Client: The target is a Tox-SHH domain-containing protein from an unclassified Clostridium, possibly just one domain of it: MNLYDYCHSNPVIYYDPSGYMYCGSKKNSFDKKGNIKRFEVTDYDDFRNRSIKGDNLEGHELLQHAYLRDQYLAPNNLSKNRLSSNASKNNPVIALDRETHKIVNKLQQEIVPVTGVKGRQHIEANIRVLRYLNIPRKKVNKLAKKAVKHALDLGIF

My starting design is a 91-residue minibinder: SLSEEDESESAAEVLKKRSKAEQAQLLADLYLLKGDPAMAAFVQHAIHGDLVEALEAAVEGVEDPEEREKLKKKIRKRAKKLLKVLGIKIQ

In silico complex, binder last:
Amino acid sequence: MNLYDYCHSNPVIYYDPSGYMYCGSKKNSFDKKGNIKRFEVTDYDDFRNRSIKGDNLEGHELLQHAYLRDQYLAPNNLSKNRLSSNASKNNPVIALDRETHKIVNKLQQEIVPVTGVKGRQHIEANIRVLRYLNIPRKKVNKLAKKAVKHALDLGIF
Amino acid sequence: SLSEEDESESAAEVLKKRSKAEQAQLLADLYLLKGDPAMAAFVQHAIHGDLVEALEAAVEGVEDPEEREKLKKKIRKRAKKLLKVLGIKIQ
């Protein structure tokens, strides 16, 4: 199968061993994804369903929920509850340990513009925060690709 | 550490291992990209532990004495929690 032709017509469908790198059927893996791993990139709904109480992992969103709410949910009369819309449920996350996520959140609050910016600028600033903290580059790249695609799909990039 | 992914350094350990010069420059770059040159100047001086110097650097381009003091107060509030979380000690 030609990856280029297949992906060209189905930009929202990806697959790899972790679930998102390319269009088409999954690698025929079982539906069991196992527990969330540190730095795993997935969407909010998958993270919530697979997280285990006490694993000290939290899902960090590159498209911050406040940004998504203001730029998409509110204008479309959608609930701000993260479980009420596909825009929130499909929002990409990276699994961070609690201590790292605390520091990321503090830097995010200082550095990342939330109002008056396009999704491109918002996502770029969030990527820089993660790179500043040496979050693994390949995981940040995967997260960035998914966040850009999600913002494009919602018309807020 | 032990294994790459499960034992990768926490953000706190990453910040502790950086030289002060490297940390100042990287953090200042984040503020410059955000369009906040006052905070960029602040962090470049704050990591040397001198709050007065850092605040003066942050407000250098501001002529009005009242606006200078107002900006210093604002920066002092913003910086206190951030520097504490980053493990940067200041006077």
């Amino acid at each position: 199968m030609n990856l280029y032709d297949y992906c060209h017509s189905n930009p929202v469908i990806y697959y790899d061993p972790s679930g998102y790198m390319y269009c088409g059927s999954k690698k025929n893996s079982f539906d069991k994804k196992g527990n969330i791993k540190r730095f795993e990139v997935t969407d909010y709904d998958d993270f919530r369903n697979r997280s285990i109480k006490g694993d000290n992992l939290e899902g960090h969103e590159l498209l911050q929920h406040a940004y998504l709410r203001d730029q998409y949910l509110a204008p479309n009369n959608l609930s701000k509850n993260r479980l009420s819309s596909n825009a929130s449920k499909n929002n990409p996350v990276i699994a961070l340990d609690r201590e790292t996520h605390k520091i990321v959140n503090k830097l995010q609050q200082e550095i990342v513009p939330v109002t008056g910016v396009k999704g491109r600028q918002h996502i770029e600033a969030n990527i820089r925060v993660l790179r500043y903290l040496n979050i693994p580059r390949k995981k940040v790249n995967k997260l960035a690709k998914k966040a850009v695609k999600h913002a494009l799909d919602l018309g807020i990039f | 550490s032990l294994s790459e992914e499960d034992e990768s350094e926490s953000a706190a350990e990453v910040l502790k291992k950086r030289s002060k010069a490297e940390q100042a420059q990287l953090l200042a770059d984040l503020y410059l990209l955000k369009g906040d040159p006052a905070m960029a100047a602040f962090v470049q001086h704050a990591i040397h532990g001198d709050l007065v110097e850092a605040l003066e650097a942050a407000v250098e381009g501001v002529e009005d004495p009242e606006e200078r003091e107002k900006l210093k107060k604002k920066i002092r509030k913003r910086a206190k929690k951030l520097l504490k979380v980053l493990g940067i000690k200041i006077q």

Where does it sit?

Consultant: On a mostly helical site, where the target's I103, I111, Y132 and L133 lie among charged residues such as K106, E110 and R128. Every structure and binding outcome here is computed rather than measured.

Client: Is the L30Q variant a better binder than this baseline?

Consultant: No, it's predicted to be far poorer, with no reliable pose. The binder's L30, in helix 2, rests against the target's I111, R128 and Y132. A polar amide probably suits that largely nonpolar pocket badly.

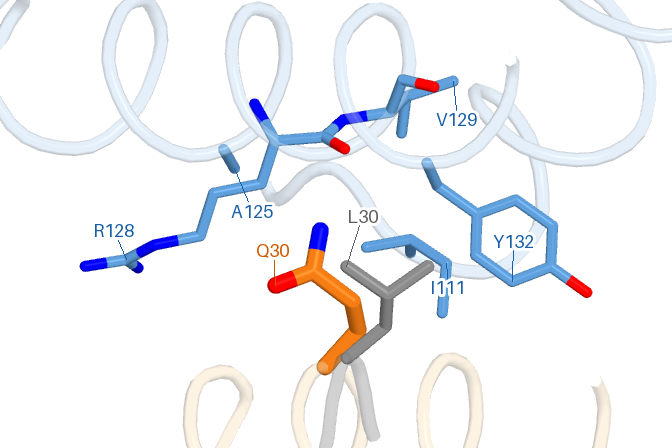
L30Q near target I111, R128 and Y132, with the old side chain gray, the new one orange and target residues blue. The close-ups each come from a single predicted structure, whose polar contacts are dashed; the text counts only contacts that most of the models share.

Client: Does binding rise after E9L?

Consultant: Yes, predicted binding rises, making this the baseline. In the binder's opening loop, E9 only grazes target R38, whereas L9 makes a backbone hydrogen bond to it. Binder L2 and E7 also gain contacts, so the benefit may come from the loop resettling.

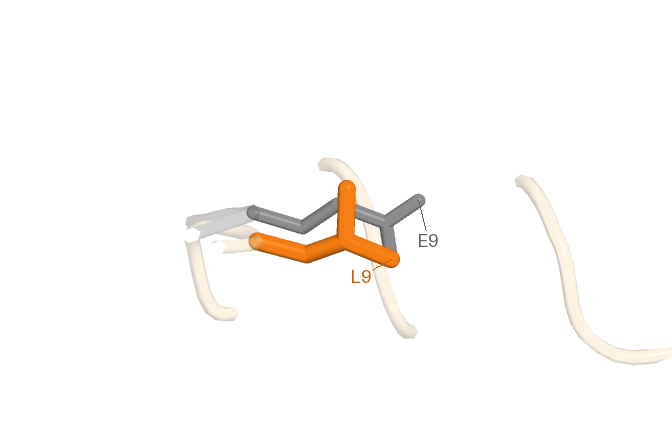
E9L, with no target residue close enough to draw.

Client: If the binder carried L15N and K34E, would binding get stronger?

Consultant: No, it's expected to weaken sharply, and the pose shifts. In helix 1, L15 lies against target I103, Y132 and L133, while asparagine scarcely reaches the last two. In helix 2, E34 gains a salt bridge to target R128 but loses lysine's contacts with E110. Either replacement could be responsible.

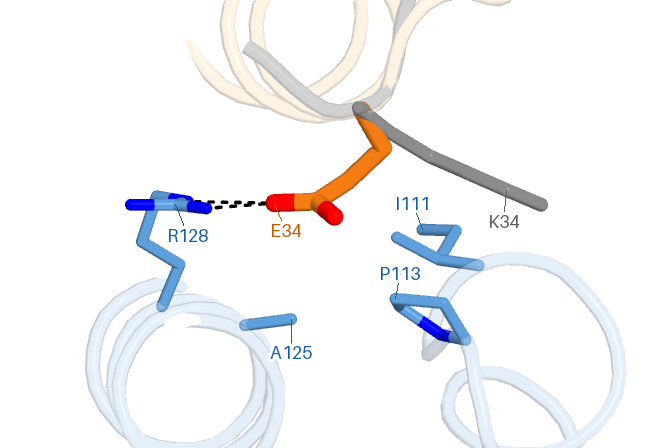
K34E near target I111, A125 and R128.

Client: What's V14K likely to do to binding?

Consultant: Likely diminish it greatly; no dependable pose emerges. Valine in helix 1 touches target L133 and N134, and losing that compact contact may be costly in this baseline.

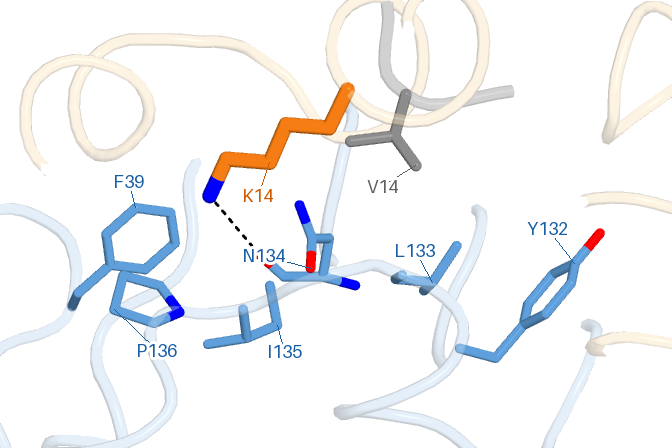
V14K near target L133 and N134.

Client: Is V14K together with L33R better than the baseline?

Consultant: Yes, it's the better binder in the predictions, and both replacements stay. K14 hydrogen-bonds to the backbone of target N134, R33 in helix 2 lies against target R128 as leucine did, and the opening loop's contacts rearrange. Adding L33R evidently makes K14 acceptable, though the contacts don't explain how.

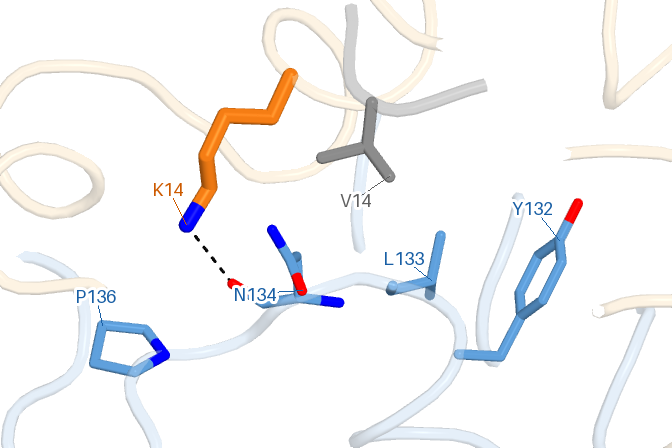
V14K near target Y132, L133 and N134.

Client: Determine whether binding rises after L86F.

Consultant: No, computed binding falls steeply. In helix 5, leucine just brushes target I103 and Y132. Phenylalanine presses against I103 and L107, while binder Q23 loses its hydrogen bond to Y132. The larger ring may disturb the fit despite adding contact.

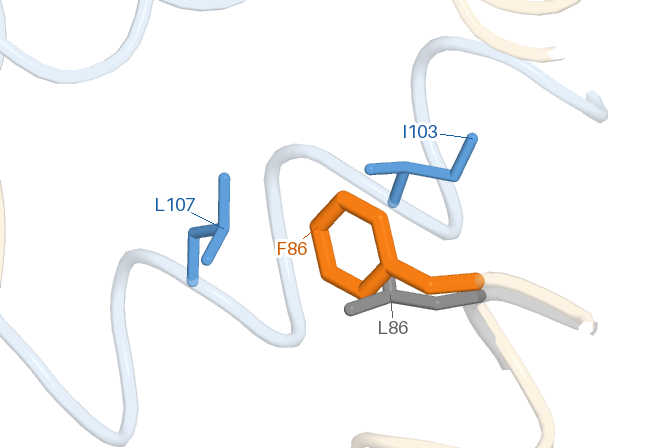
L86F near target I103 and L107.

Client: Would K14E with L27Y strengthen binding?

Consultant: No, it would weaken greatly in the model, leaving no credible pose. Glutamate cannot donate lysine's hydrogen bond to the target's N134 backbone, and tyrosine may crowd the spot where L27, in helix 2, meets target Y132. Their effects can't be separated.

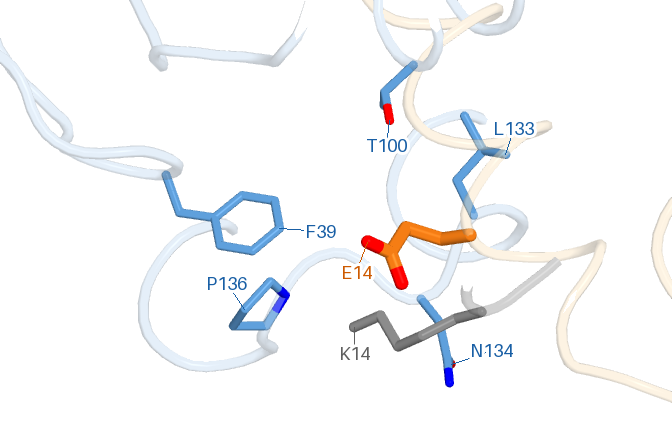
K14E near target L133, N134 and P136.

Client: What are Q23R and L30I likely to do?

Consultant: Likely diminish binding severely, with the pose unresolved. Q23, in helix 2, hydrogen-bonds to target Y132, and L30 fills the pocket beside it. Isoleucine is still nonpolar but branches nearer the backbone, so shape may matter, unless the bulky arginine is the problem.

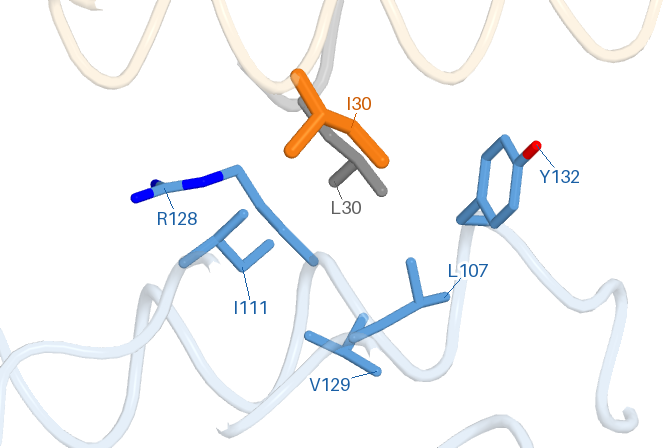
L30I near target I111, R128 and Y132.

Client: Does L26K with K74R make a better binder?

Consultant: Yes, it's predicted to be better, and it becomes the baseline. K26, in helix 2, still leans on target Y132, presumably through its hydrocarbon stem. Position 74, in helix 5, has no lasting target contact either way, and Q23's hydrogen bond disappears. The contacts don't account for this gain.

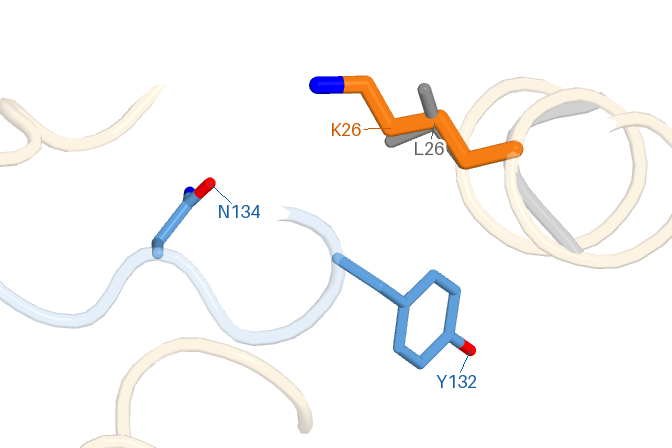
L26K near target Y132 and N134.

Client: Does binding rise after Y31K and L82K?

Consultant: No, predicted binding drops a long way, and no trustworthy pose remains. Y31, in helix 2, covers target E110 and I111 and hydrogen-bonds to E110. L82, in helix 5, touches target K106. The variant removes the ring and may also put like charges together.

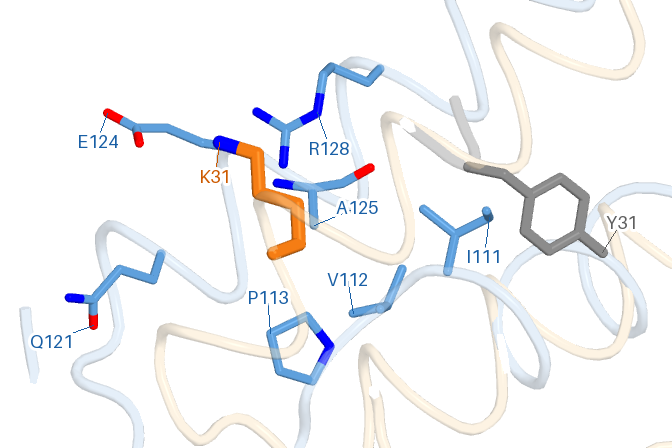
Y31K near target I111, E124 and R128.

Client: If the binder carried L9H and R33H, would it bind more strongly?

Consultant: No, modelled binding stays about the same, so the baseline stands. Either residue at position 9 only skims target R38 and F39. H33 hydrogen-bonds to target R128 and relieves arginine's like-charge pairing, but binder K34 loses its hydrogen bond to E110. Such changes may offset each other.

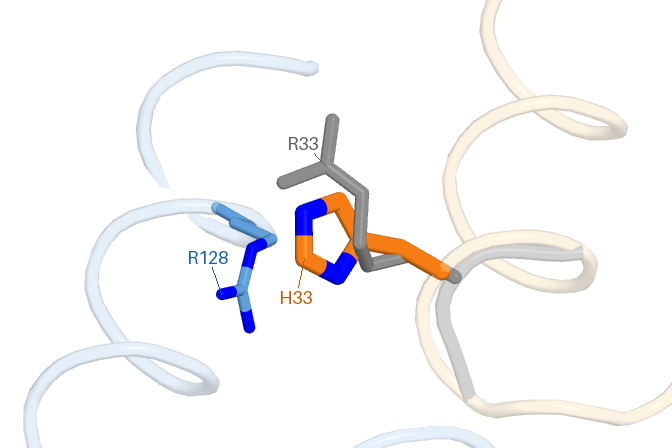
R33H near target R128.

Client: What's Y31A likely to do?

Consultant: Likely diminish binding greatly, with no convincing pose. Alanine offers neither the ring against target E110 and I111 nor the hydroxyl for E110. This lone replacement shows that the predictions depend on the tyrosine, though not on which part of it.

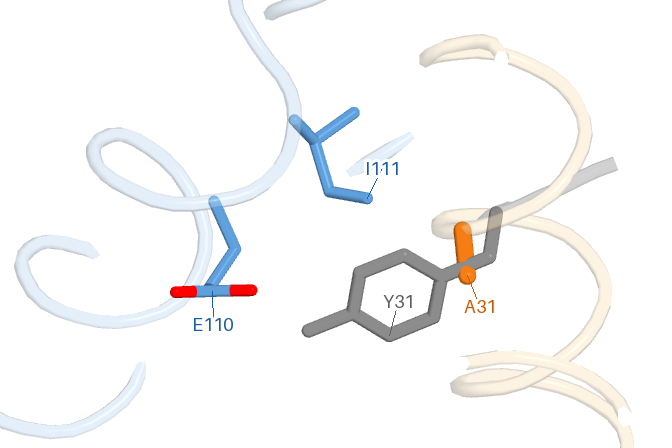
Y31A near target E110 and I111.

Client: Is the variant with K16M and K34Y a better binder?

Consultant: No, it's computed to be much poorer, in a different pose. Methionine in helix 1 gives up K16's salt bridge to target E99. Y34 leaves target E110 for A125 and R128, keeping I111. Both K34 replacements lose E110, which suggests lysine helps position the binder, but neither comes alone.

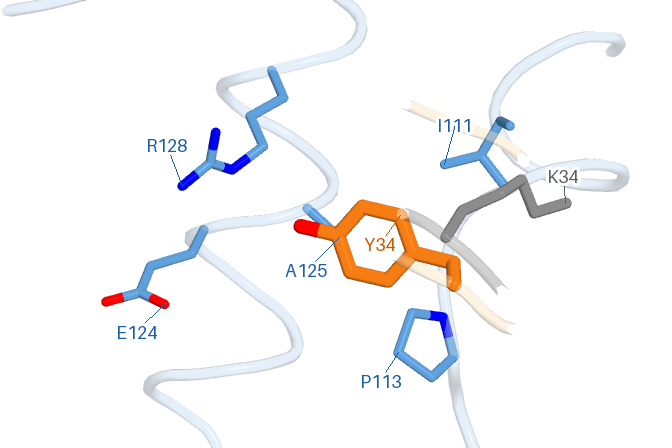
K34Y near target I111, A125 and R128.

Client: Determine whether binding rises after L2A and L82P.

Consultant: No, it's predicted to fall heavily, without a settled pose. L2, in the opening loop, has no persistent target contact, while L82 touches target K106. Proline is the likelier cause, since it could distort helix 5.

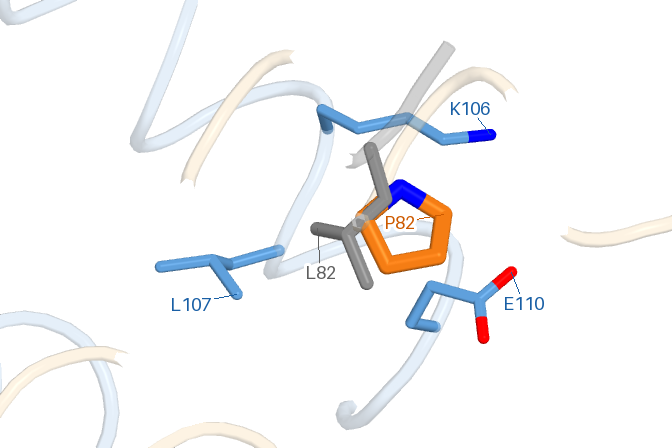
L82P near target K106, L107 and E110.

Client: Would binding get stronger with L30E and R78Y?

Consultant: No, it's expected to be far weaker, and the pose is uncertain. Glutamate puts a charge into leucine's pocket between target I111, R128 and Y132. Tyrosine removes the salt bridge from R78, in helix 5, to target E110. Both are plausible costs.

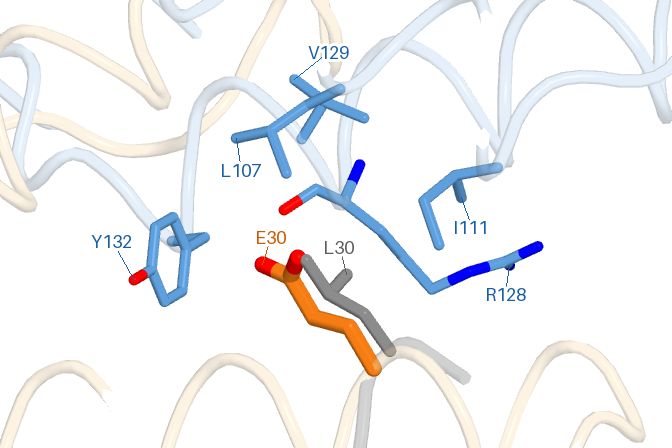
L30E near target I111, R128 and Y132.

Client: What are R18F and R33S likely to do?

Consultant: Likely diminish binding. From the loop after helix 1, R18 hydrogen-bonds to target N134 and the Y132 backbone, whereas phenylalanine merely touches N134. S33 keeps contact with target R128 and adds a hydrogen bond, so I suspect the loss of R18, though it isn't isolated.

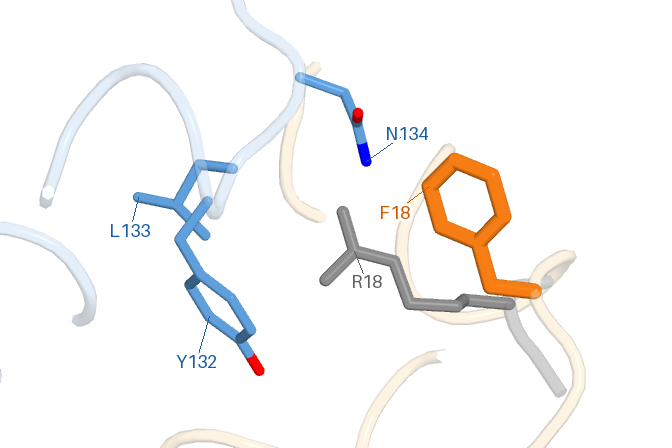
R18F near target Y132, L133 and N134.

Client: Which design comes out best?

Consultant: The one carrying E9L, V14K, L26K, L33R and K74R, predicted to bind far better than the start, with a confident interface: SLSEEDESLSAAEKLKKRSKAEQAQKLADLYLRKGDPAMAAFVQHAIHGDLVEALEAAVEGVEDPEEREKLKKRIRKRAKKLLKVLGIKIQ

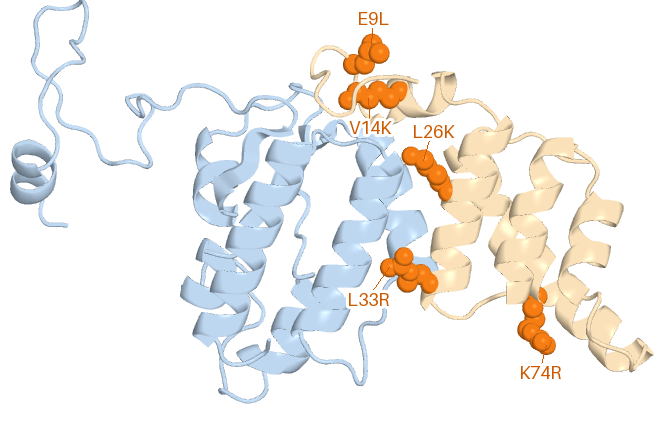
The final complex, with the target pale blue, the binder pale orange and side chains that differ from the start as orange spheres.

Client: So what does this target want from a binder?

Consultant: The predictions favor leucine at binder position 30, against target I111, R128 and Y132, and tyrosine at 31, against E110 and I111. Single replacements support both. Paired replacements suggest keeping leucines at 15 and 27 beside Y132 and at 82 beside K106, along with K16 for target E99, K34 and R78 for E110, and R18 as a donor to Y132 and N134.

Positions 9, 26 and 33 look more tolerant, and lysine at 14 is favored only in company with L33R. The predictions argue against polar residues at 30, losing the tyrosine at 31, phenylalanine at 86 and, probably, proline in helix 5.